# Mutations in a minibinder against a Synechococcaceae putative restriction endonuclease domain

The starting design is a 63-residue minibinder that lays its third β-strand along a strand of its target, a putative restriction endonuclease domain-containing protein from Synechococcaceae. All structures and effects on binding described here are computed rather than measured.

Target sequence: MTLAARLDPYIRRYTFEEFHRLIESGQIEEPNQLELIDGLLVQKMTKGERHAAYCSRLYRLLVGLVQEQAIVRTQDPVQLPPNHEPEPDFAIVRFQQDEYRSRHPQPEDIYLIIEVADSSLTYDREVKLGLYAKAGIPNYWILNLQENCLETYSLPTGSGVYQKREAYTPEEKVGIPGIRAGELSLDQVFSIG

Starting design: DEVEVKVGRFESEGKKYLSVSFYDPDINAQYLLALPLDEFLGGKNSDNFTDEQLEEKVKEILN

Co-folded model of the target and the binder:
């Protein structure tokens, strides 16, 4: 149970429209630092050099493997009903001609969400995992920088759990969900150190 | 171990709100919440409370 849940009887939860109006209003200092999670405003964590290095490496590898089969989005919103709008480190989404100019990706558009986790590991495992599973995101990965492994989650349930969890070591390879011949060699990711 | 809290006040659509900002160390997340003051104070007039008193009420719930 999060500390926020202790205030739950009193909390006003924002809709997508209310959140976007708040961001557009100019009333929030640094609005790009906020995510909408279960209708609550959560400040994104500051990204350190290690997190940024792994994101840069992973981005390059993913683009090379995915090519024209899907779109690799980085740190951009996805809109997950009823009131979640996180900005995952990566989302692999279905091809759309307008590159989602008209709307953010929704659960039916998403093959895979990836979070690169160092200081955020507990949040990614305990808050975001439940949110993604409940939204029906078919595949969720945590690139776990604390333990040097890739955690994969699949078979989501409406109760906010994934029925299948696997852990991959740096010596292993993993297929990118929804991508033909898209096999990621984890040693190419973790070679940064 | 005591949760540090910052509060502020704002109005939206004719209702008064308490903004509550705190860091949850167990999950390493910073929250910014909005609490309707009339419900939070059980119908009491929020003008009779200082920000420090409201902050303490939030701390009592979080700690």
């Amino acid at each position: 149970m999060t500390l926020a849940a202790r205030l739950d009887p009193y909390i006003r939860r924002y809709t997508f429209e209310e959140f976007h109006r708040l961001i557009e209003s100019g009333q929030i200092e640094e609005p790009n630092q906020l995510e909408l999670i279960d209708g609550l405003l959560v400040q994104k964590m500051t990204k350190g050099e290690r997190h940024a290095a792994y994101c840069s490496r992973l981005y390059r590898l993913l683009v090379g493997l995915v090519q024209e089969q899907a779109i690799v989005r980085t740190q951009d919103p996805v809109q997950l009903p009823p009131n979640h709008e996180p900005e995952p480190d990566f989302a692999i989404v279905r091809f759309q001609q307008d590159e989602y100019r008209s709307r953010h990706p929704q659960p039916e558009d998403i093959y895979l969400i990836i979070e690169v986790a160092d200081s955020s590991l507990t949040y990614d495992r305990e808050v975001k995992l439940g949110l993604y599973a409940k939204a029906g995101i078919p595949n969720y990965w945590i690139l776990n920088l604390q333990e040097n492994c890739l955690e994969t989650y699949s078979l989501p349930t409406g109760s906010g759990v994934y029925q299948k969890r696997e852990a991959y070591t740096p010596e292993e390879k993993v297929g990118i969900p929804g991508i033909r011949a898209g096999e990621l060699s984890l040693d190419q990711v973790f070679s940064i150190g | 171990d005591e949760v540090e809290v910052k509060v502020g006040r704002f109005e939206s659509e004719g209702k008064k709100y308490l903004s509550v900002s705190f860091y949850d160390p167990d999950i390493n997340a910073q929250y910014l919440l909005a609490l309707p003051l009339d419900e939070f104070l059980g119908g009491k007039n929020s003008d009779n409370f200082t920000d420090e008193q409201l902050e303490e009420k939030v701390k009592e719930i979080l700690n």

Binder Gln30, Leu32 and Ala34 form backbone hydrogen bonds with target Gln43, Leu41 and Arg12, respectively. Between them, binder Tyr31 and Leu33 fit against a hydrophobic patch made of target Ala4, Ile11, Leu40 and Val42. Binder Phe22, Leu35, Phe40, Ile61 and Leu62 cover the target's helical N-terminal region, from Leu3 to Tyr10. Where the third strand begins, binder residues 27 to 29 reach target Ser119, Thr122 and Tyr123.

## 1. N28M, I61E and N63W

With N28M, I61E and N63W together, predicted affinity is compromised. Originally, binder Asn28 rests against target Met45 and hydrogen-bonds to the backbone of target Ser119. Binder Ile61, in the second helix, contacts target Arg6 and Leu7, while the binder's terminal Asn63 only grazes that arginine.

The mutant cannot be placed reliably on the target, so its contacts are unknown. Losing a polar amide or putting a charge beside a leucine could be costly, but the three effects cannot be separated. The starting design is retained.

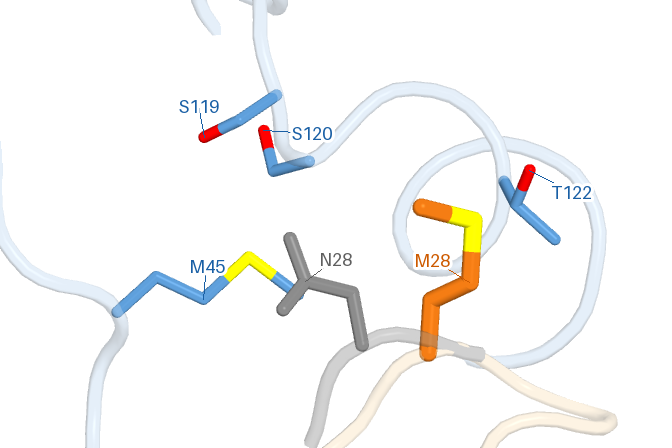
N28M near target Met45, Ser119 and Thr122, with the old side chain in gray, the new one in orange and target residues in blue. Each close-up shows one of several predicted models, with close polar atoms joined by dashes; some don't hold up in repeat predictions, and the text doesn't count them.

## 2. Q30R

Q30R is predicted to leave the binder holding the target about as tightly as before. On the third strand, arginine keeps both the backbone hydrogen bond and the packing that glutamine has with target Gln43. Backbone pairing needs no particular side-chain group, which may explain the tolerance. The mutation is not adopted here.

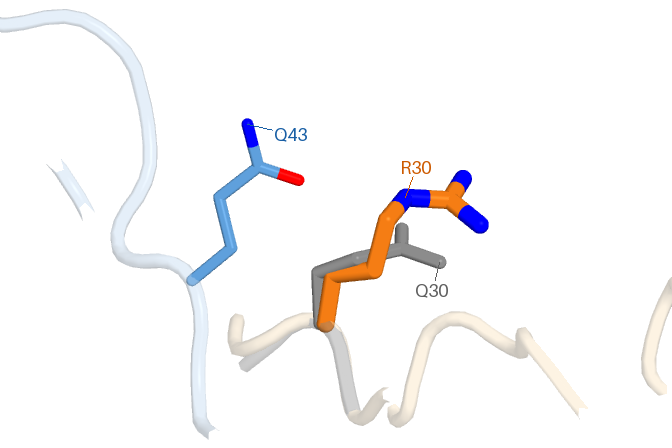
Q30R beside target Gln43.

## 3. L33Y

L33Y weakens the modelled affinity for the target. Binder Leu33, on the third strand, sits against target Ile11 and Leu40, whereas the tyrosine mutant has no dependable bound structure. A larger ring tipped with a hydroxyl plausibly fits this nonpolar patch poorly. Leucine stays.

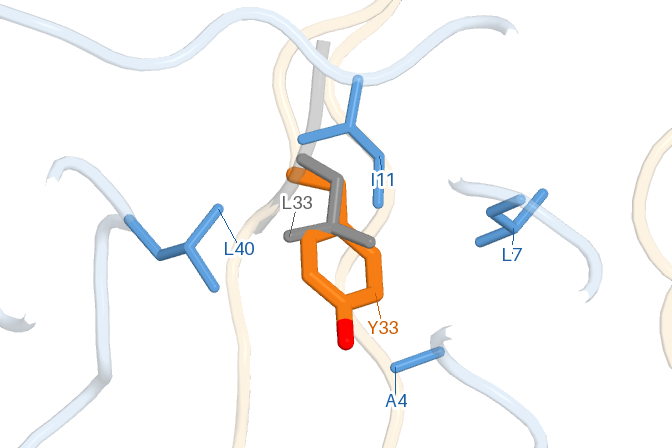
L33Y among target Ala4, Leu7, Ile11 and Leu40.

## 4. S12E

For S12E, the model gives greatly improved binding. Binder Ser12, on the first strand, scarcely reaches target Arg12, but the longer, negatively charged glutamate forms a salt bridge with it. That pairing probably accounts for the gain, which comes despite the loss of packing between binder Val3 and target Leu3. This mutant becomes the best design so far.

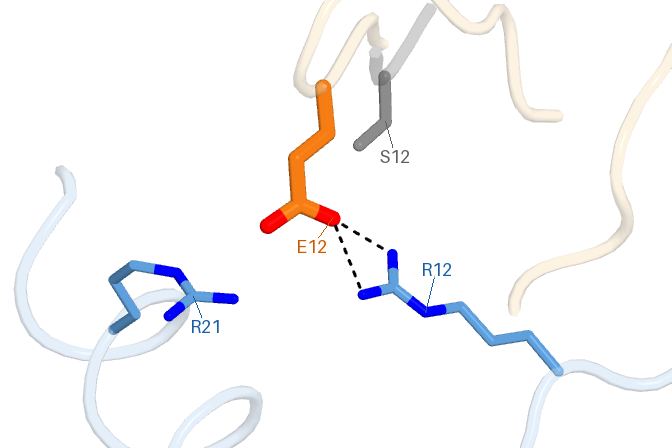
S12E with target Arg12 and Arg21.

## 5. E12K

The E12K variant shows poorer predicted binding than the best design so far. The salt bridge disappears, and lysine puts a positive charge close to target Arg12 and Arg21. Attraction has likely given way to repulsion, suggesting that a long side chain alone is not enough. The binder keeps Glu12.

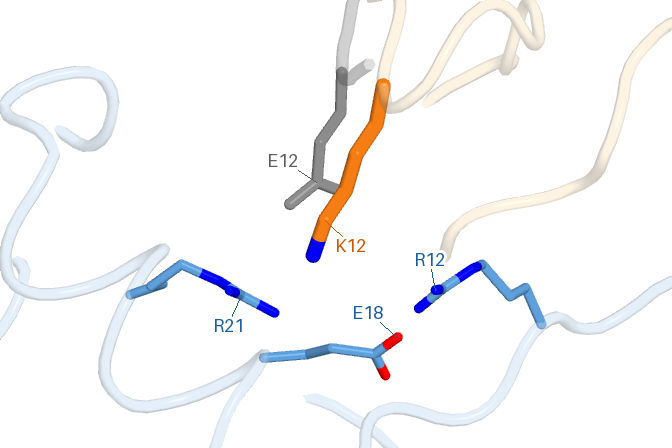
E12K with target Arg12, Glu18 and Arg21.

## 6. E12Y

Swapping in E12Y is expected to make a much weaker binder. Tyrosine gives up the salt bridge to target Arg12. It instead hydrogen-bonds to target Arg21 and the backbone of target Glu18, and lies against target Arg21 and Leu22. Binder Glu13 also gains a salt bridge to target Arg21.

These additions apparently cannot replace the charge pair with target Arg12, although the contacts do not explain why tyrosine costs so much. Glutamate is retained.

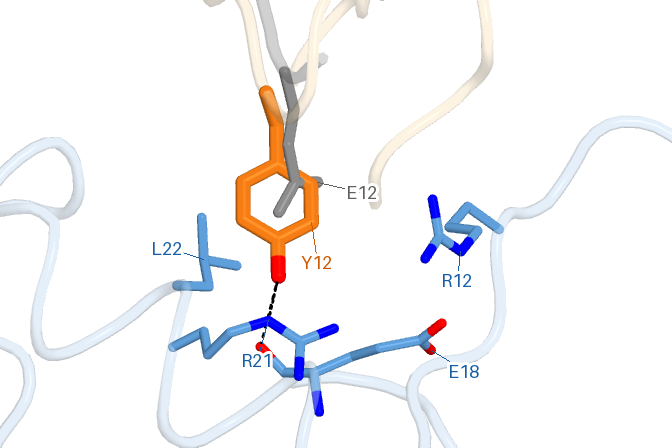
E12Y with target Arg12, Glu18, Arg21 and Leu22.

## 7. Q30R in the S12E background

When Q30R is made with binder Glu12 present, predicted affinity is improved. Arginine preserves the backbone hydrogen bond to target Gln43 but no longer packs against that residue, so the contacts offer no clear reason for the gain.

The same mutation is neutral in mutant 2, suggesting that its effect depends on the surrounding sequence. The best design so far now carries S12E and Q30R.

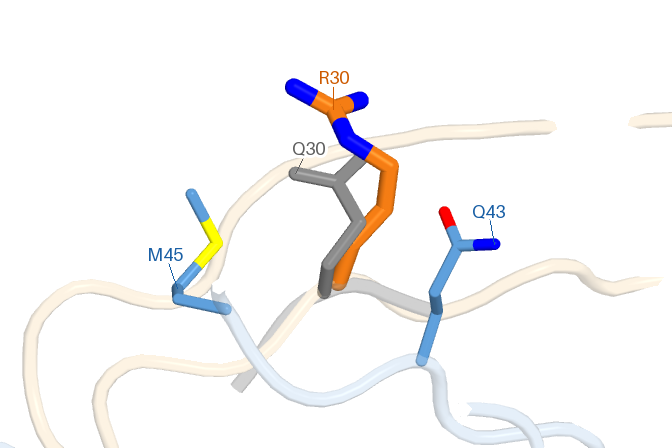
Q30R with target Gln43 and Met45.

## 8. I27E, R30Q and L32V

Together, I27E, R30Q and L32V are predicted to leave the binder gripping the target far less tightly. The binder's loop residue Ile27, which in the best design so far touches target Tyr123 and Val127, becomes a glutamate lying against target Thr2. Binder positions 30 and 32 keep their backbone hydrogen bonds. Elsewhere, binder Ala34 shifts its packing from target Arg12 to Tyr14, binder Tyr17 hydrogen-bonds to target Arg12, and binder Val3 regains target Leu3.

Undoing Q30R and charging a hydrophobic loop position may both contribute, but no mutation is isolated here. None is kept.

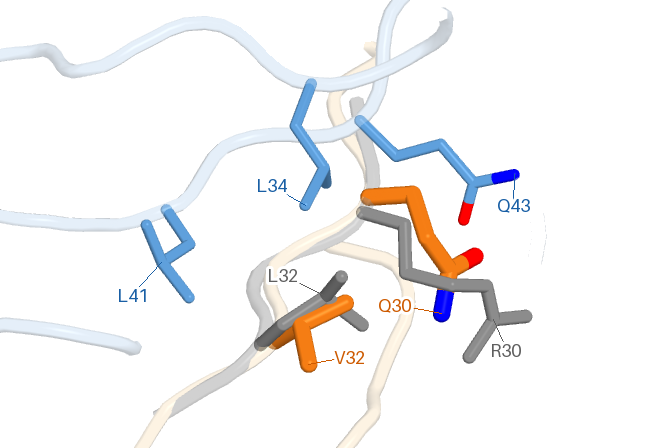
R30Q and L32V with target Leu34, Leu41 and Gln43.

## 9. K57I

K57I lowers the computed affinity. Neither lysine nor isoleucine at this position in the binder's second helix makes a lasting contact with the target, so the interface does not explain the result. An indirect effect on the helix is possible. Lysine stays.

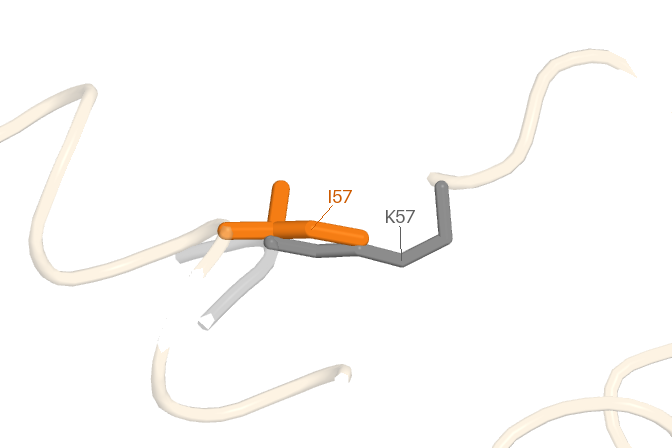
K57I, with no target residue near enough to be drawn.

## 10. Y23H, P36N and F40L

For Y23H, P36N and F40L combined, the model indicates improved binding. On the binder's second strand, His23 loses the contact that tyrosine makes with target Met45. On the third, binder Pro36 only brushes target Tyr10 and Arg12, whereas Asn36 forms a backbone hydrogen bond with target Tyr10. In the first helix, binder Leu40 takes over phenylalanine's packing against that same tyrosine. Binder Ile27 also gains contact with target Thr122 and a backbone hydrogen bond to target Tyr123, and binder Leu32 settles against target Leu41.

Proline lacks a backbone NH and restricts the chain, so replacing it may let the backbone pairing extend, though the gain can be assigned only to the set. All three mutations join the best design so far.

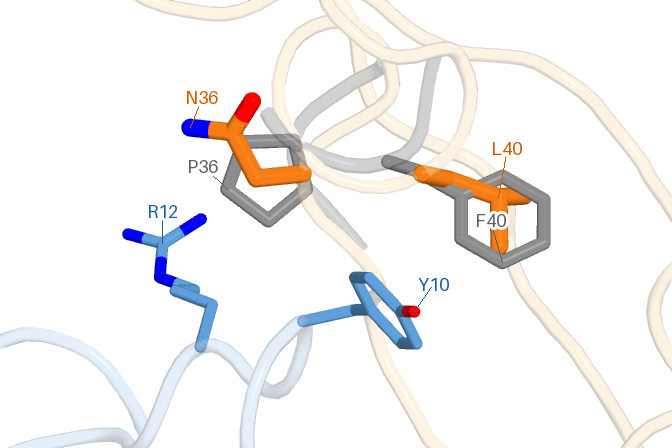
F40L and P36N with target Tyr10 and Arg12.

## 11. L32F

The L32F variant shows essentially unchanged predicted binding. This third-strand position keeps its backbone hydrogen bond to target Leu41, while its packing moves from that residue to target Leu34 and Gln43. Binder Ile27 loses its hydrogen bond to target Tyr123, and binder Ala34 loses contact with target Tyr14. There seems to be room for a ring but no net benefit, and leucine is retained.

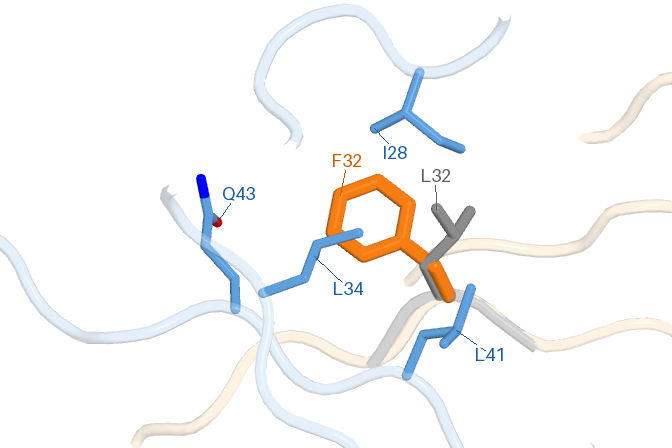
L32F with target Ile28, Leu34, Leu41 and Gln43.

## 12. A29Y

Introducing A29Y is expected to give a far weaker binder. Binder Ala29, early in the third strand, rests against target Tyr123. Tyrosine keeps that contact and adds target Val42 and Lys44. However, binder Tyr31 parts from target Leu40, binder Ala34 stops packing against target Arg12, and binder Ile27 loses its backbone bond to target Tyr123.

Losses spread along the strand suggest that the bulky ring displaces its neighbours from their seats. Alanine stays.

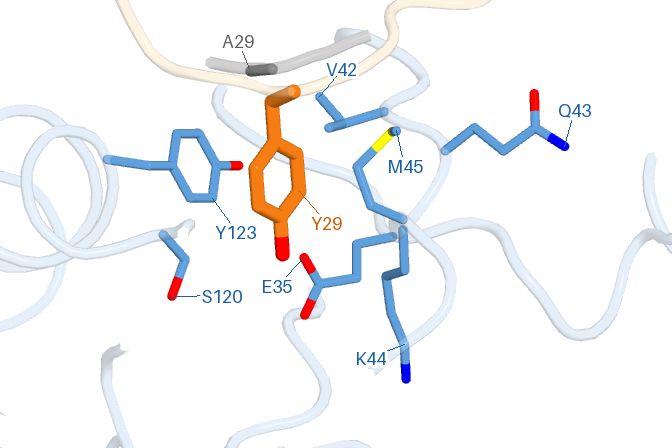
A29Y surrounded by target residues including Val42, Lys44 and Tyr123.

## 13. L40R

With L40R, predicted affinity is compromised. Arginine in the binder's first helix still touches target Tyr10, which gains packing from binder Leu41 and a further hydrogen bond from binder Asn36. The bond from binder Ile27 to target Tyr123 is lost, but mutant 11 loses it without a net penalty.

The contacts therefore give no clear cause, though a charged group may suit this site less well than leucine or phenylalanine. The binder keeps Leu40.

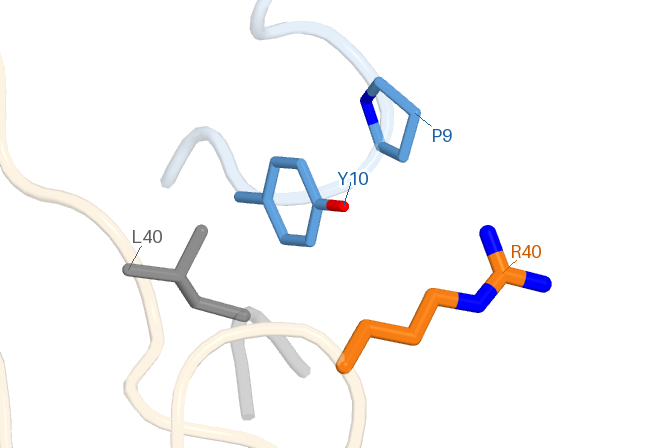
L40R near target Pro9 and Tyr10, with the old binder laid onto the new pose.

## 14. L33F

L33F is predicted to leave the binder attached far less tightly. Phenylalanine retains leucine's contacts with target Ala4, Ile11 and Leu40 and also reaches target Leu7. Meanwhile, binder Val58 loses its own contact with target Leu7, and binder Ile27 loses its bond to target Tyr123.

Since both aromatic replacements fare poorly at position 33, size or shape is a likelier problem than tyrosine's hydroxyl alone. Leucine is retained.

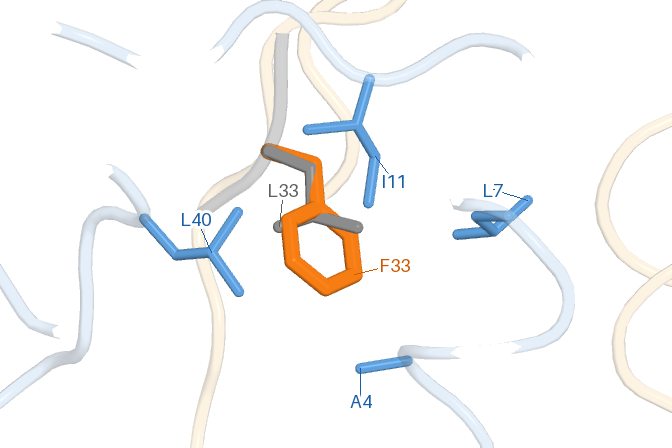
L33F among target Ala4, Leu7, Ile11 and Leu40.

## 15. E39T

E39T leaves the modelled affinity about where it is. Glutamate and threonine both lean against target Tyr10 from the binder's first helix, suggesting that this contact does not need a negative charge. The mutation is not carried forward.

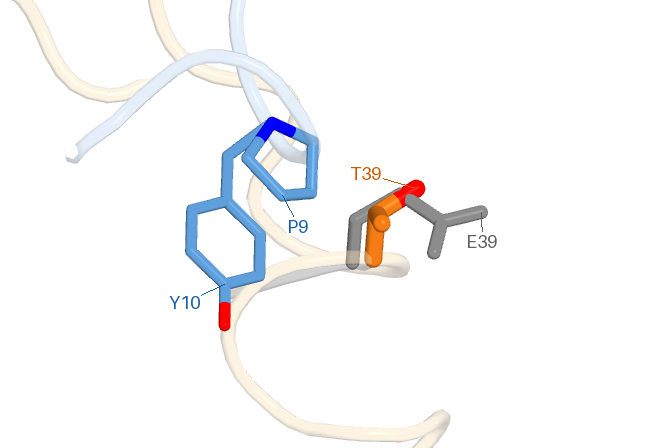
E39T beside target Pro9 and Tyr10.

## 16. V3M, Y17Q and I27L

For V3M, Y17Q and I27L together, the model gives impaired binding. Near the binder's N-terminus, Met3 packs against target Leu3, which valine hardly reaches. On the second strand, binder Gln17 loses most of tyrosine's contact with target Arg12. In the loop, binder Leu27 meets target Thr2 and Val127, giving up packing with target Thr122 and the backbone bond to target Tyr123. Binder Leu33 also gains target Leu7.

Removing a ring from beside the arginine and rearranging the loop are both plausible costs, but their shares are unknown. The best design so far is unchanged.

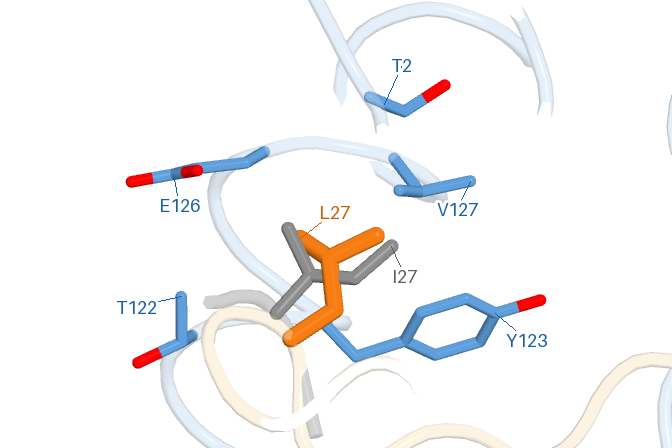
I27L with target Thr2, Thr122, Tyr123, Glu126 and Val127.

## 17. L32F, E39T and E55K

The variant with L32F, E39T and E55K shows roughly unchanged predicted binding. Binder Phe32 again lies against target Leu34 and Gln43 while keeping its backbone bond to target Leu41, and binder Thr39 still touches target Tyr10. Position 55, in the binder's second helix, has no persistent target contact with either charge. The result agrees with the neutral single mutations in mutants 11 and 15, and none of the three is kept.

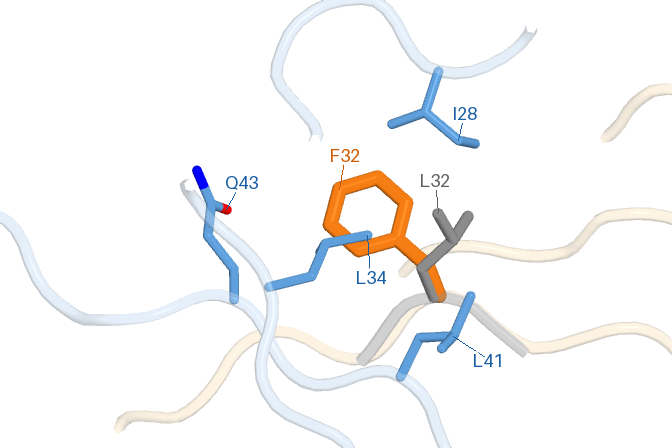
L32F beside target Ile28, Leu34, Leu41 and Gln43.

## The final design and what the target favors

The best design overall is mutant 10, which carries S12E, Y23H, Q30R, P36N and F40L. Its predicted binding is far better than that of the starting design, and its interface is modelled with confidence.

Final design: DEVEVKVGRFEEEGKKYLSVSFHDPDINARYLLALNLDELLGGKNSDNFTDEQLEEKVKEILN

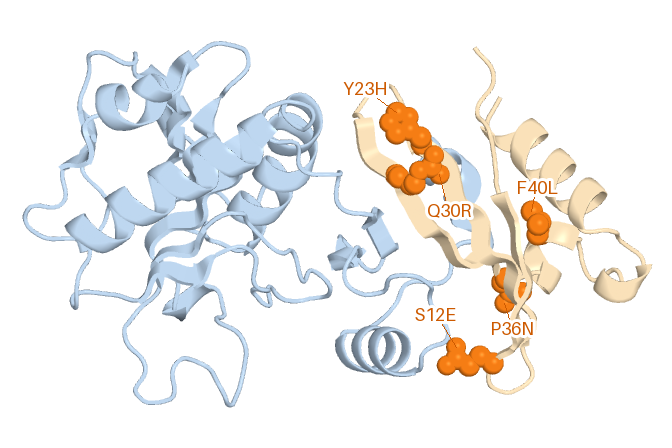
The whole final complex, with the target in pale blue, the binder in pale orange and side chains that differ from the start as orange spheres.

The predictions favor a binder strand whose backbone pairs with target Gln43, Leu41, Arg12 and Tyr10 through positions 30, 32, 34 and 36. Along it, they prefer a small residue at 29, leucine at 33 and, once binder Glu12 is present, arginine at 30. Asparagine in place of proline at 36 is favored in combination with binder His23 and Leu40. The clearest single gain comes from glutamate at binder position 12, opposite target Arg12, with binder Tyr17 lying against the same arginine.

Around this core, binder Phe22, Tyr31, Leu35, Leu40, Val58, Ile61 and Leu62 give the target's N-terminal region a largely hydrophobic cover. Binder Asp24 and Asn28 supply hydrogen bonds to the target backbone, and binder Ile27 meets target Thr122 and Tyr123. Most of these are not varied individually. Binder position 32 accepts leucine or phenylalanine, and 39 accepts glutamate or threonine.

The predictions disfavor aromatic bulk at binder positions 29 and 33, lysine or tyrosine at 12, arginine at 40 and isoleucine at 57. Against this target, they reward matched charge and a well-seated strand more than the extra contacts a larger side chain brings.